Mutating a minibinder against a DUF7674 domain protein

The target was a DUF7674 domain-containing protein from Candidatus Methanoperedens nitroreducens.

Target sequence: MIYCEIVNILLGRFPHYLASSEIEHCDFDLPHVVYANFGRYFNRIVSEANNPISNPEIVEICKFLDEMAVSEDKNVVDLLGAGFFEAVISDKKPTVEKSLKTLNALLHEDAKRVLKQVAE

Starting minibinder: EDLRYIVRRIAEEGDLEEIRELLRYYYEKYIDPKNGNEDPENIKIFRIILRAYMDKYDEERELAQ

Structure prediction before any mutation:
Amino acid sequence: MIYCEIVNILLGRFPHYLASSEIEHCDFDLPHVVYANFGRYFNRIVSEANNPISNPEIVEICKFLDEMAVSEDKNVVDLLGAGFFEAVISDKKPTVEKSLKTLNALLHEDAKRVLKQVAE
Amino acid sequence: EDLRYIVRRIAEEGDLEEIRELLRYYYEKYIDPKNGNEDPENIKIFRIILRAYMDKYDEERELAQ
Repeated sequence: MIYCEIVNILLGRFPHYLASSEIEHCDFDLPHVVYANFGRYFNRIVSEANNPISNPEIVEICKFLDEMAVSEDKNVVDLLGAGFFEAVISDKKPTVEKSLKTLNALLHEDAKRVLKQVAE
Repeated sequence: EDLRYIVRRIAEEGDLEEIRELLRYYYEKYIDPKNGNEDPENIKIFRIILRAYMDKYDEERELAQ
């Protein structure tokens, strides 16, 4: 996946995010804003799920994050950390705790490494 | 140096629109890969602005509830 397509790829793959309140008034010209709002969206759906690791959308989001983490485009990997993960960990502490547990259960090694660098 | 002052001022005092416009300005000048700028300090400053944006974003959503 390449950086210049990354916003369109995200919105095409997750139509529930495209319809969500988190993306309301979002400027699609700023990839980091789109992905930060996606991080808040992730936190909300995790907080609402009884069992996040079995939730199909959460599983698909984590697969997408894994795809970003192994991208040869450094800007995609940087966006994963500085946009998405930054927004996940900067939320309210009980929400962050549940999201981190979910991410650690579902993400592969490369994406977890990016997450750990941001959380430190 | 003038940019760091402006960043701090808008991040502390700006509304959501002002912080978003600062994000756009900084992105277009320093972060967008088309500009070829790879100074790692740029991303550090951009993350500070983005954190301020998300803080203000959260505040507005809580008030709307």

All structures and binding effects described here were predicted by computation, and none should be taken as a measurement.

1. We begin with R24E/F46V/L50F/R61W, made on the starting binder, our first template. Its R24 formed salt bridges with the target's D27 and D29, F46 and L50 lay against target H32, and R61 paired with target E22. This variant was a far poorer predicted binder. It had no reliable placement on the target, so its contacts could not be read, but putting an acid opposite two aspartates was a plausible source of trouble.

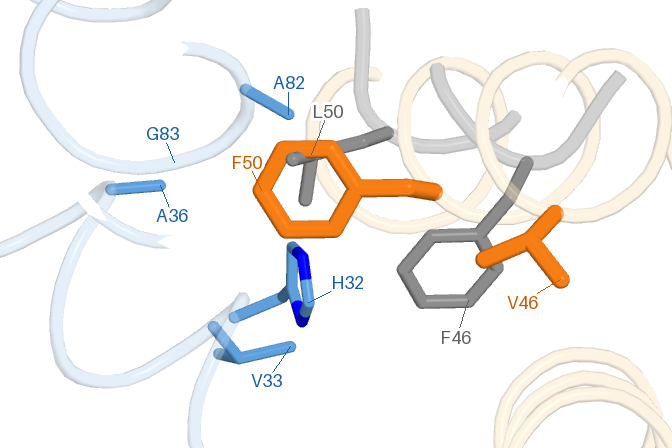
L50F and F46V near target H32, V33, A36 and A82, with old side chains in gray, new ones in orange and target residues in blue. Each close-up shows one of several predicted models, with close polar atoms joined by dashes; the discussion ignores those that don't recur across predictions.

2. Next came R20K/R24K/K34E/Y57R. Binder R20 grazed the target's acidic loop around D27, R24 paired with it, K34 had no steady partner, and Y57 rested on target E22 and N37. The variant scored below the template. Again no dependable pose emerged. Lysine keeps arginine's charge but offers fewer hydrogen bonds, which may have mattered at that loop, although no single mutation could be blamed.

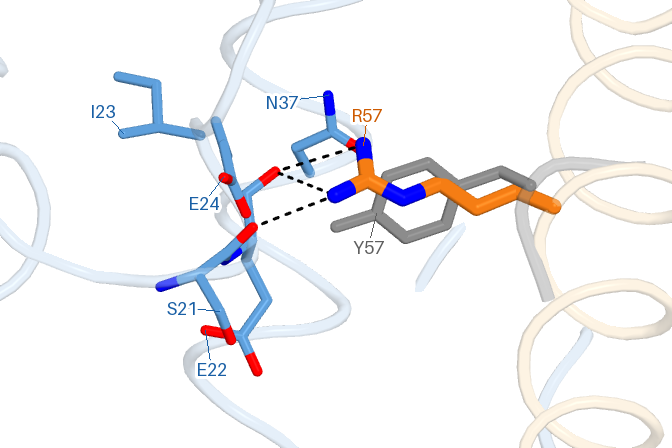
Y57R beside target S21, E22, E24 and N37.

3. In I43A/D58E, binder I43 had been touching the target's A82, and D58 bridging to target R40. Predicted binding was essentially unchanged, and the template stayed. A43 lost its contact, while the longer E58 reached both R40 and K93 of the target. Either both mutations mattered little or their effects canceled.

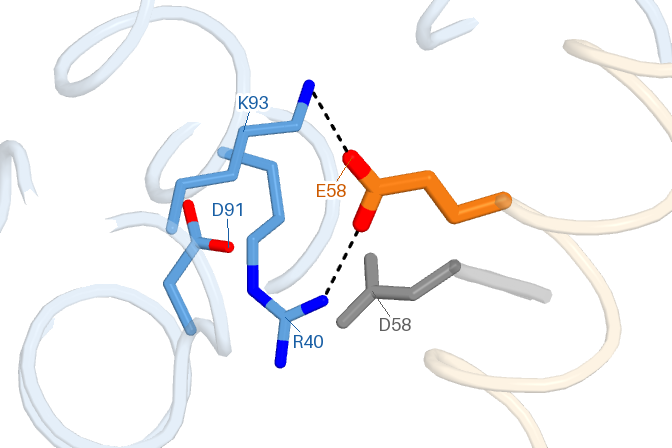
D58E with target R40, D91 and K93.

4. E21K/Y57L changed binder E21, which had no steady contact, and Y57, which lay on target E22 and N37 and hydrogen-bonded to the E22 backbone. The pair was expected to enhance affinity greatly, and it became the new template. L57 settled against target H25, and binder R61 traded its salt bridge for hydrogen bonds to the target's E22 backbone and N37. Binder D55 also gained a salt bridge to target R40. The smaller leucine may have let this end of helix 3 seat better. K21 made no steady contact, though its charge might have suited the acidic target loop from a distance.

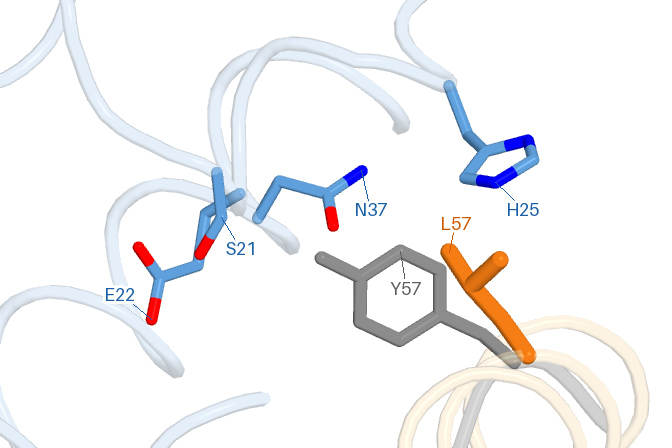
Y57L among target S21, E22, H25 and N37.

5. R20L/R24G replaced two arginines in the binder's helix 2. Both now paired with target D27, and R24 also engaged D29 and L30. The change was computed to be unfavorable. L20 and G24 only brushed target L30, and their salt bridges were gone. The acidic loop had probably lost needed countercharges, and glycine may also have loosened the helix.

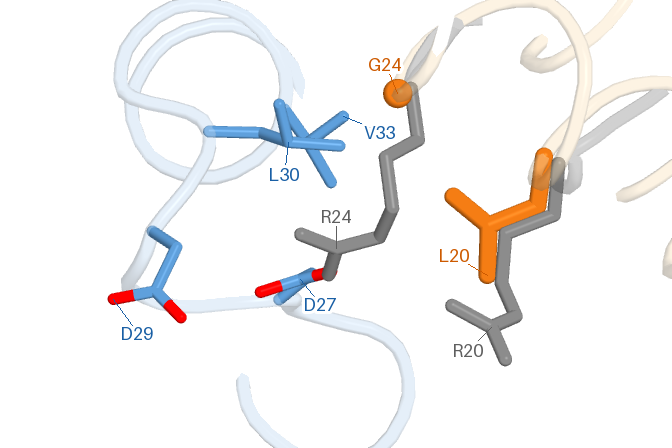
R24G and R20L facing target D27, D29, L30 and V33.

6. Consider L23A/E38D/D55Y/L57N. Binder L23 grazed target V33, E38 had no steady partner, D55 paired with target R40, and L57 lay on target H25. These mutations were predicted to destabilize the complex severely. D38 found a salt bridge with target K74, but Y55 and N57 made only glancing contact, and binder R61 lost its hydrogen bonds to the target's E22 backbone and N37. A poorer fit along helix 3 seemed to outweigh the new charge pairs.

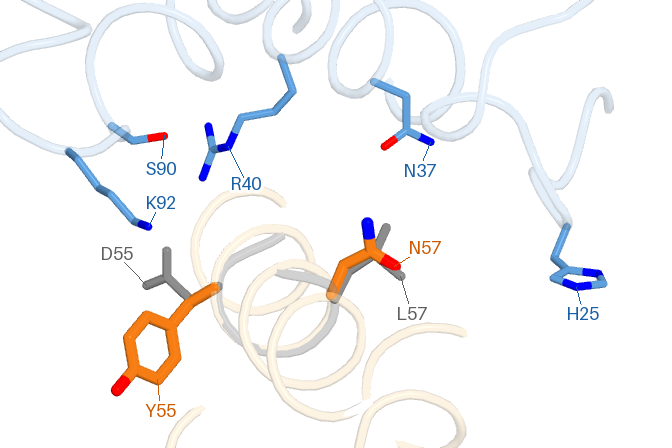
D55Y and L57N near target H25, N37, R40, S90 and K92.

7. R8L/D39T/I43W/D55F altered two binder residues with no steady contact, R8 and D39, along with I43 on target A82 and D55 opposite target R40. The result was a poorer predicted binder. W43 reached both H32 and A82 of the target, but binder Y27 came away from H32, and F55 found no partner. The tryptophan may have displaced a contact instead of adding one, while phenylalanine could not replace a salt bridge.

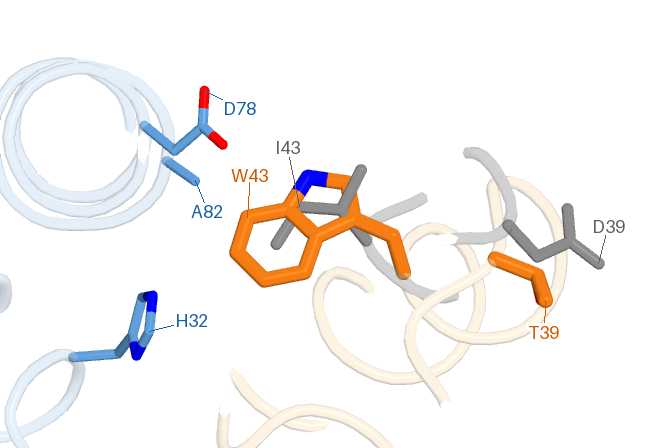
I43W and D39T with target H32, D78 and A82.

8. Now take I31S/Y53L/M54K/D58N. Binder I31 skimmed target H32, Y53 touched target V33 and the H25 backbone, M54 lay across target A36, N37 and R40, and D58 paired with R40. This variant scored far below the template. No trustworthy pose was found. One likely difficulty was charge, since the mutations put a lysine beside the target's R40 while removing an acid that had balanced it.

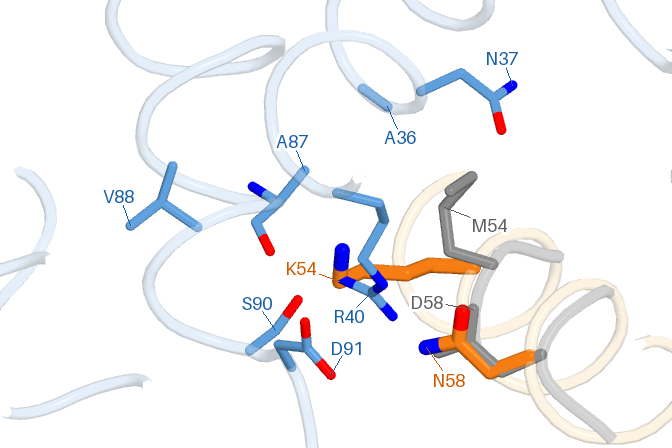
M54K and D58N, overlaid on the template's pose, near target A36, N37, R40, S90 and D91.

9. I43G/F46L/R47K/D58N ran along the binder's helix 3, where I43 and R47 touched target A82, F46 lay on target H32, and R47 and D58 paired with target E86 and R40, respectively. The set was expected to reduce affinity. L46 still met H32, but G43 lost its contact, K47 touched E86 without a salt bridge, and N58 offered hydrogen bonds to R40 and the target's S90 backbone. Giving up those two charge pairs was a plausible cost.

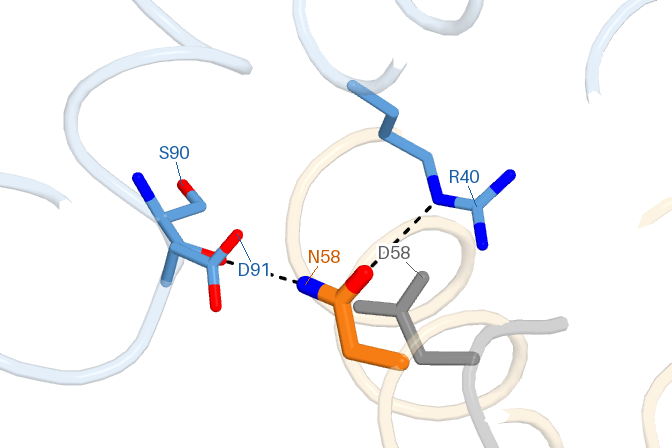
D58N with target R40, S90 and D91.

10. M54N/D58Q changed two binder residues that met the target's R40, the methionine by packing and the aspartate by charge. The computed effect was strongly unfavorable. The variant could not be placed with confidence. Asparagine is short and polar, so it probably could not cover target A36 and the stem of R40 as methionine had, though the loss of the acid may have contributed too.

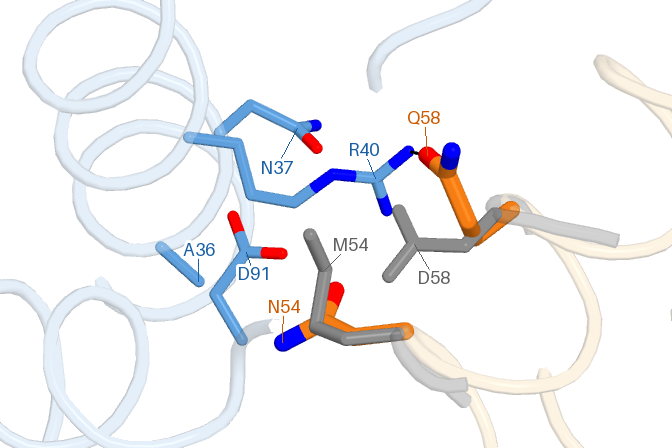
M54N and D58Q beside target A36, N37, R40 and D91.

11. In R47K/Y53H/D58S/R61Y, the original binder residues had engaged the target at E86, at H25 and V33, at R40, and at E22 and N37, respectively. The variant ranked below the template in predicted binding. K47 kept the E86 salt bridge and S58 hydrogen-bonded to R40, but H53 and Y61 made only faint contact. The loss probably reflected several weakened contacts together.

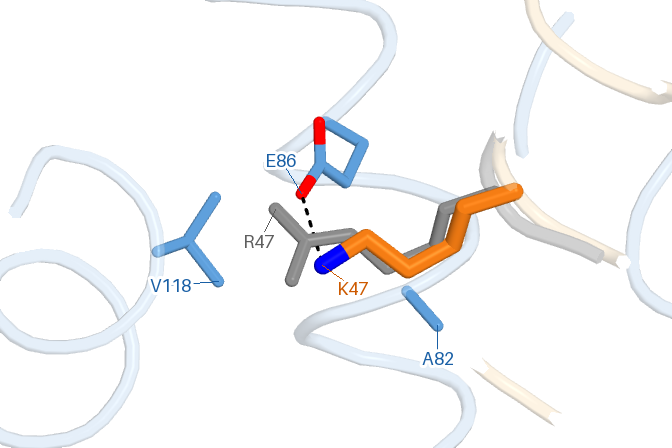
R47K near target A82, E86 and V118.

12. P33I/L57S changed opposite ends of the interface: binder P33 sat in a loop against target Y3 and N75, and L57 lay on target H25. A large drop in affinity was predicted. With no convincing pose to inspect, we can only suspect that the loop needed proline's rigidity, that serine was too small at position 57, or both.

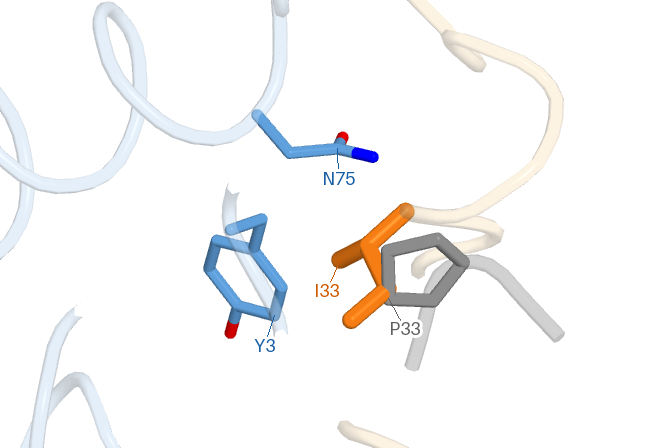
P33I beside target Y3 and N75.

13. We turn to F46Y/R47K/R51E/Y53E. Binder F46 lay on target H32, R47 and R51 both paired with target E86, and Y53 touched target H25 and V33. The combination was predicted to destabilize the complex. Y46 and K47 kept their main contacts, but E51 had none and E53 only grazed V33. Binder R20 also lost its salt bridge to target D27. Two added acids probably suited this largely acidic surface poorly.

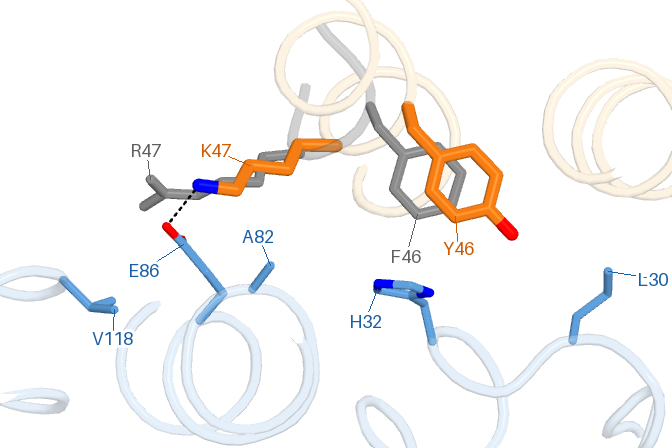
R47K and F46Y with target L30, H32, A82, E86 and V118.

14. Y27H/F46K replaced two binder aromatics that flanked the target's H32. Y27 also covered target L30 and P31 and hydrogen-bonded to target Y3. Here the score fell far below the template's. H27 kept the hydrogen bond and K46 paired with target D78, but neither packed against H32, and binder P33 came away from target Y3 and N75. New polar contacts apparently could not make up for that lost packing.

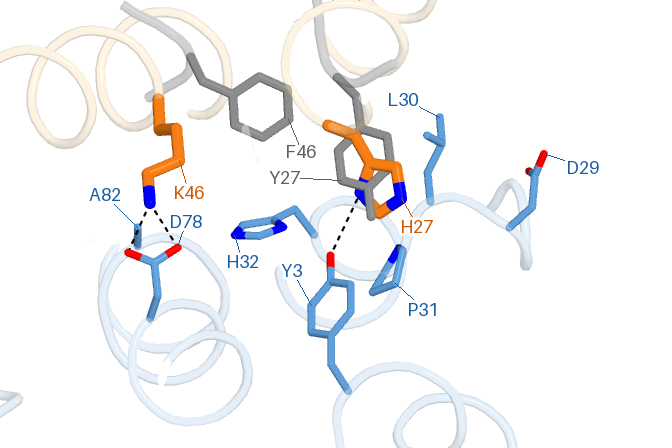
Y27H and F46K around target Y3, L30, P31, H32 and D78.

15. Y27L/R47L/M54Y/D58E involved binder Y27 on the target's Y3 and L30 to H32, R47 on target E86, and M54 and D58 at target R40. This was a much poorer predicted binder. Its pose was too uncertain to interpret. Since D58E had been tolerated in variant 3, suspicion fell on the lost ring at 27, the lost charge at 47 and the added bulk at 54.

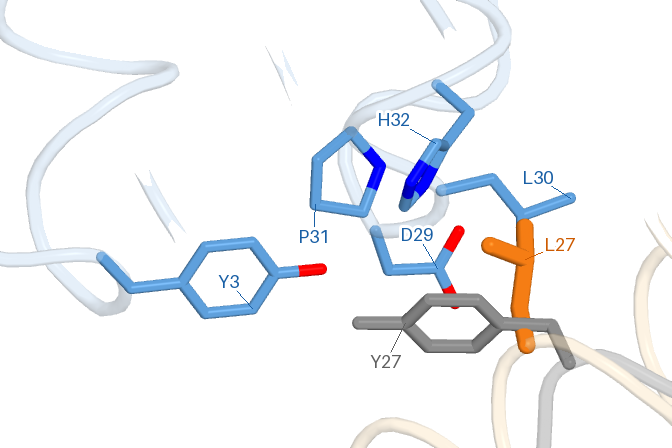
Y27L, overlaid on the template's pose, near target Y3, L30, P31 and H32.

16. In Y5E/E38K/D55N/L57R, binder Y5 and E38 had lacked steady contacts, D55 had paired with target R40, and L57 had rested on target H25. The mutations were computed to be favorable, and this variant became the template. K38 hydrogen-bonded to target N75 and R57 to target N37. N55 bonded to the target's R40 and S90 backbone and touched K92, while binder R47 reached target V118. E5 had no steady contact. The wider hydrogen-bond network probably helped, though no mutation was isolated. Arginine at 57 had also appeared in variant 2, so its value may have depended on the accompanying changes.

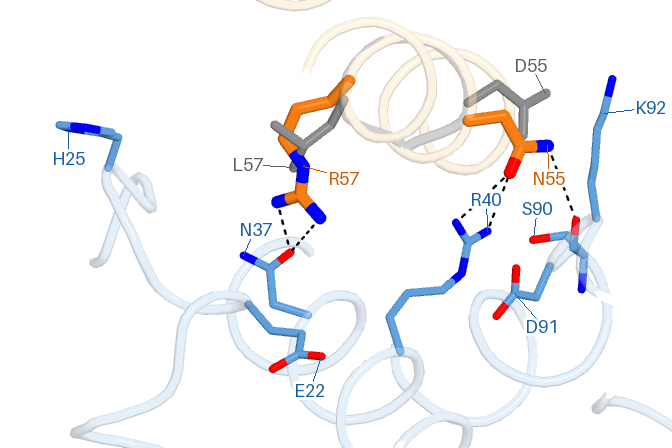
D55N and L57R with target H25, N37, R40, S90 and K92.

17. R47Q/N55L changed binder R47, which paired with target E86 and reached A82 and V118, and N55, which bonded to target R40 and S90. The pair was expected to reduce affinity. Q47 kept a hydrogen bond to E86 but lost the salt bridge and the V118 contact, and L55 only skimmed its neighbors. Both sites appeared to reward polar interactions that these replacements could not fully supply.

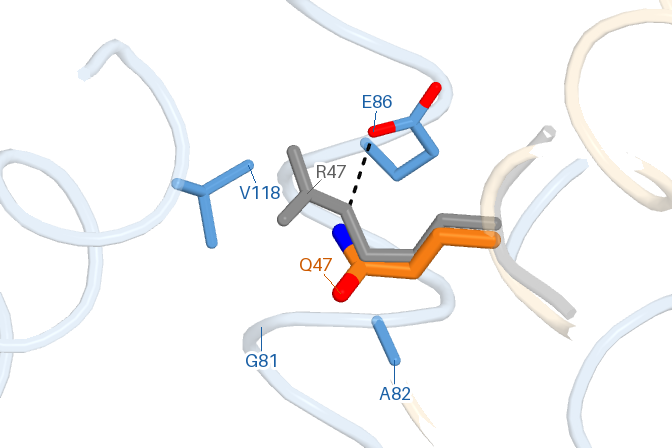
R47Q near target G81, A82, E86 and V118.

The best design was therefore variant 16, which carried Y5E/E21K/E38K/D55N/Y57R relative to the start. It was a far better predicted binder than the starting design, with a confidently modelled interface.

Final minibinder: EDLREIVRRIAEEGDLEEIRKLLRYYYEKYIDPKNGNKDPENIKIFRIILRAYMNKRDEERELAQ

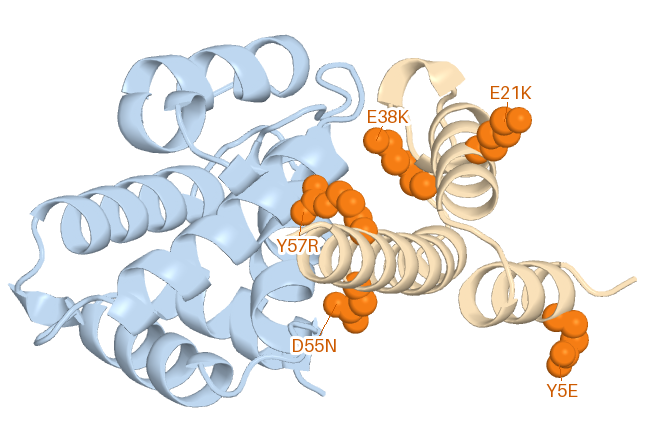
The final complex, with the target in pale blue, the binder in pale orange and side chains that differ from the start as orange spheres.

So what did this target want? Every variant combined mutations, so the preferences at single positions remain inferences. The predictions favored a core of aromatic and nonpolar binder residues: Y27, F46 and L50 around the target's H32, M54 across target A36, N37 and R40, and P33 against target Y3 and N75. Around that core they favored arginines at binder positions 20 and 24 for target D27 and D29, and at 47 and 51 for target E86.

Toward the end of helix 3, the predictions favored an acid at binder position 58 and asparagine at 55, both facing target R40. Leucine or arginine served at 57, with R61 hydrogen-bonding to the target backbone near E22. In the binder's loop, K38 added a bond to target N75.

The predictions argued against removing the binder's positive charges opposite the target's acids, placing large nonpolar side chains at 55 or small polar ones at 57, and replacing Y27 or M54. An extra salt bridge did not rescue variants that had given up the packing around the target's H32 or the fit along the binder's helix 3.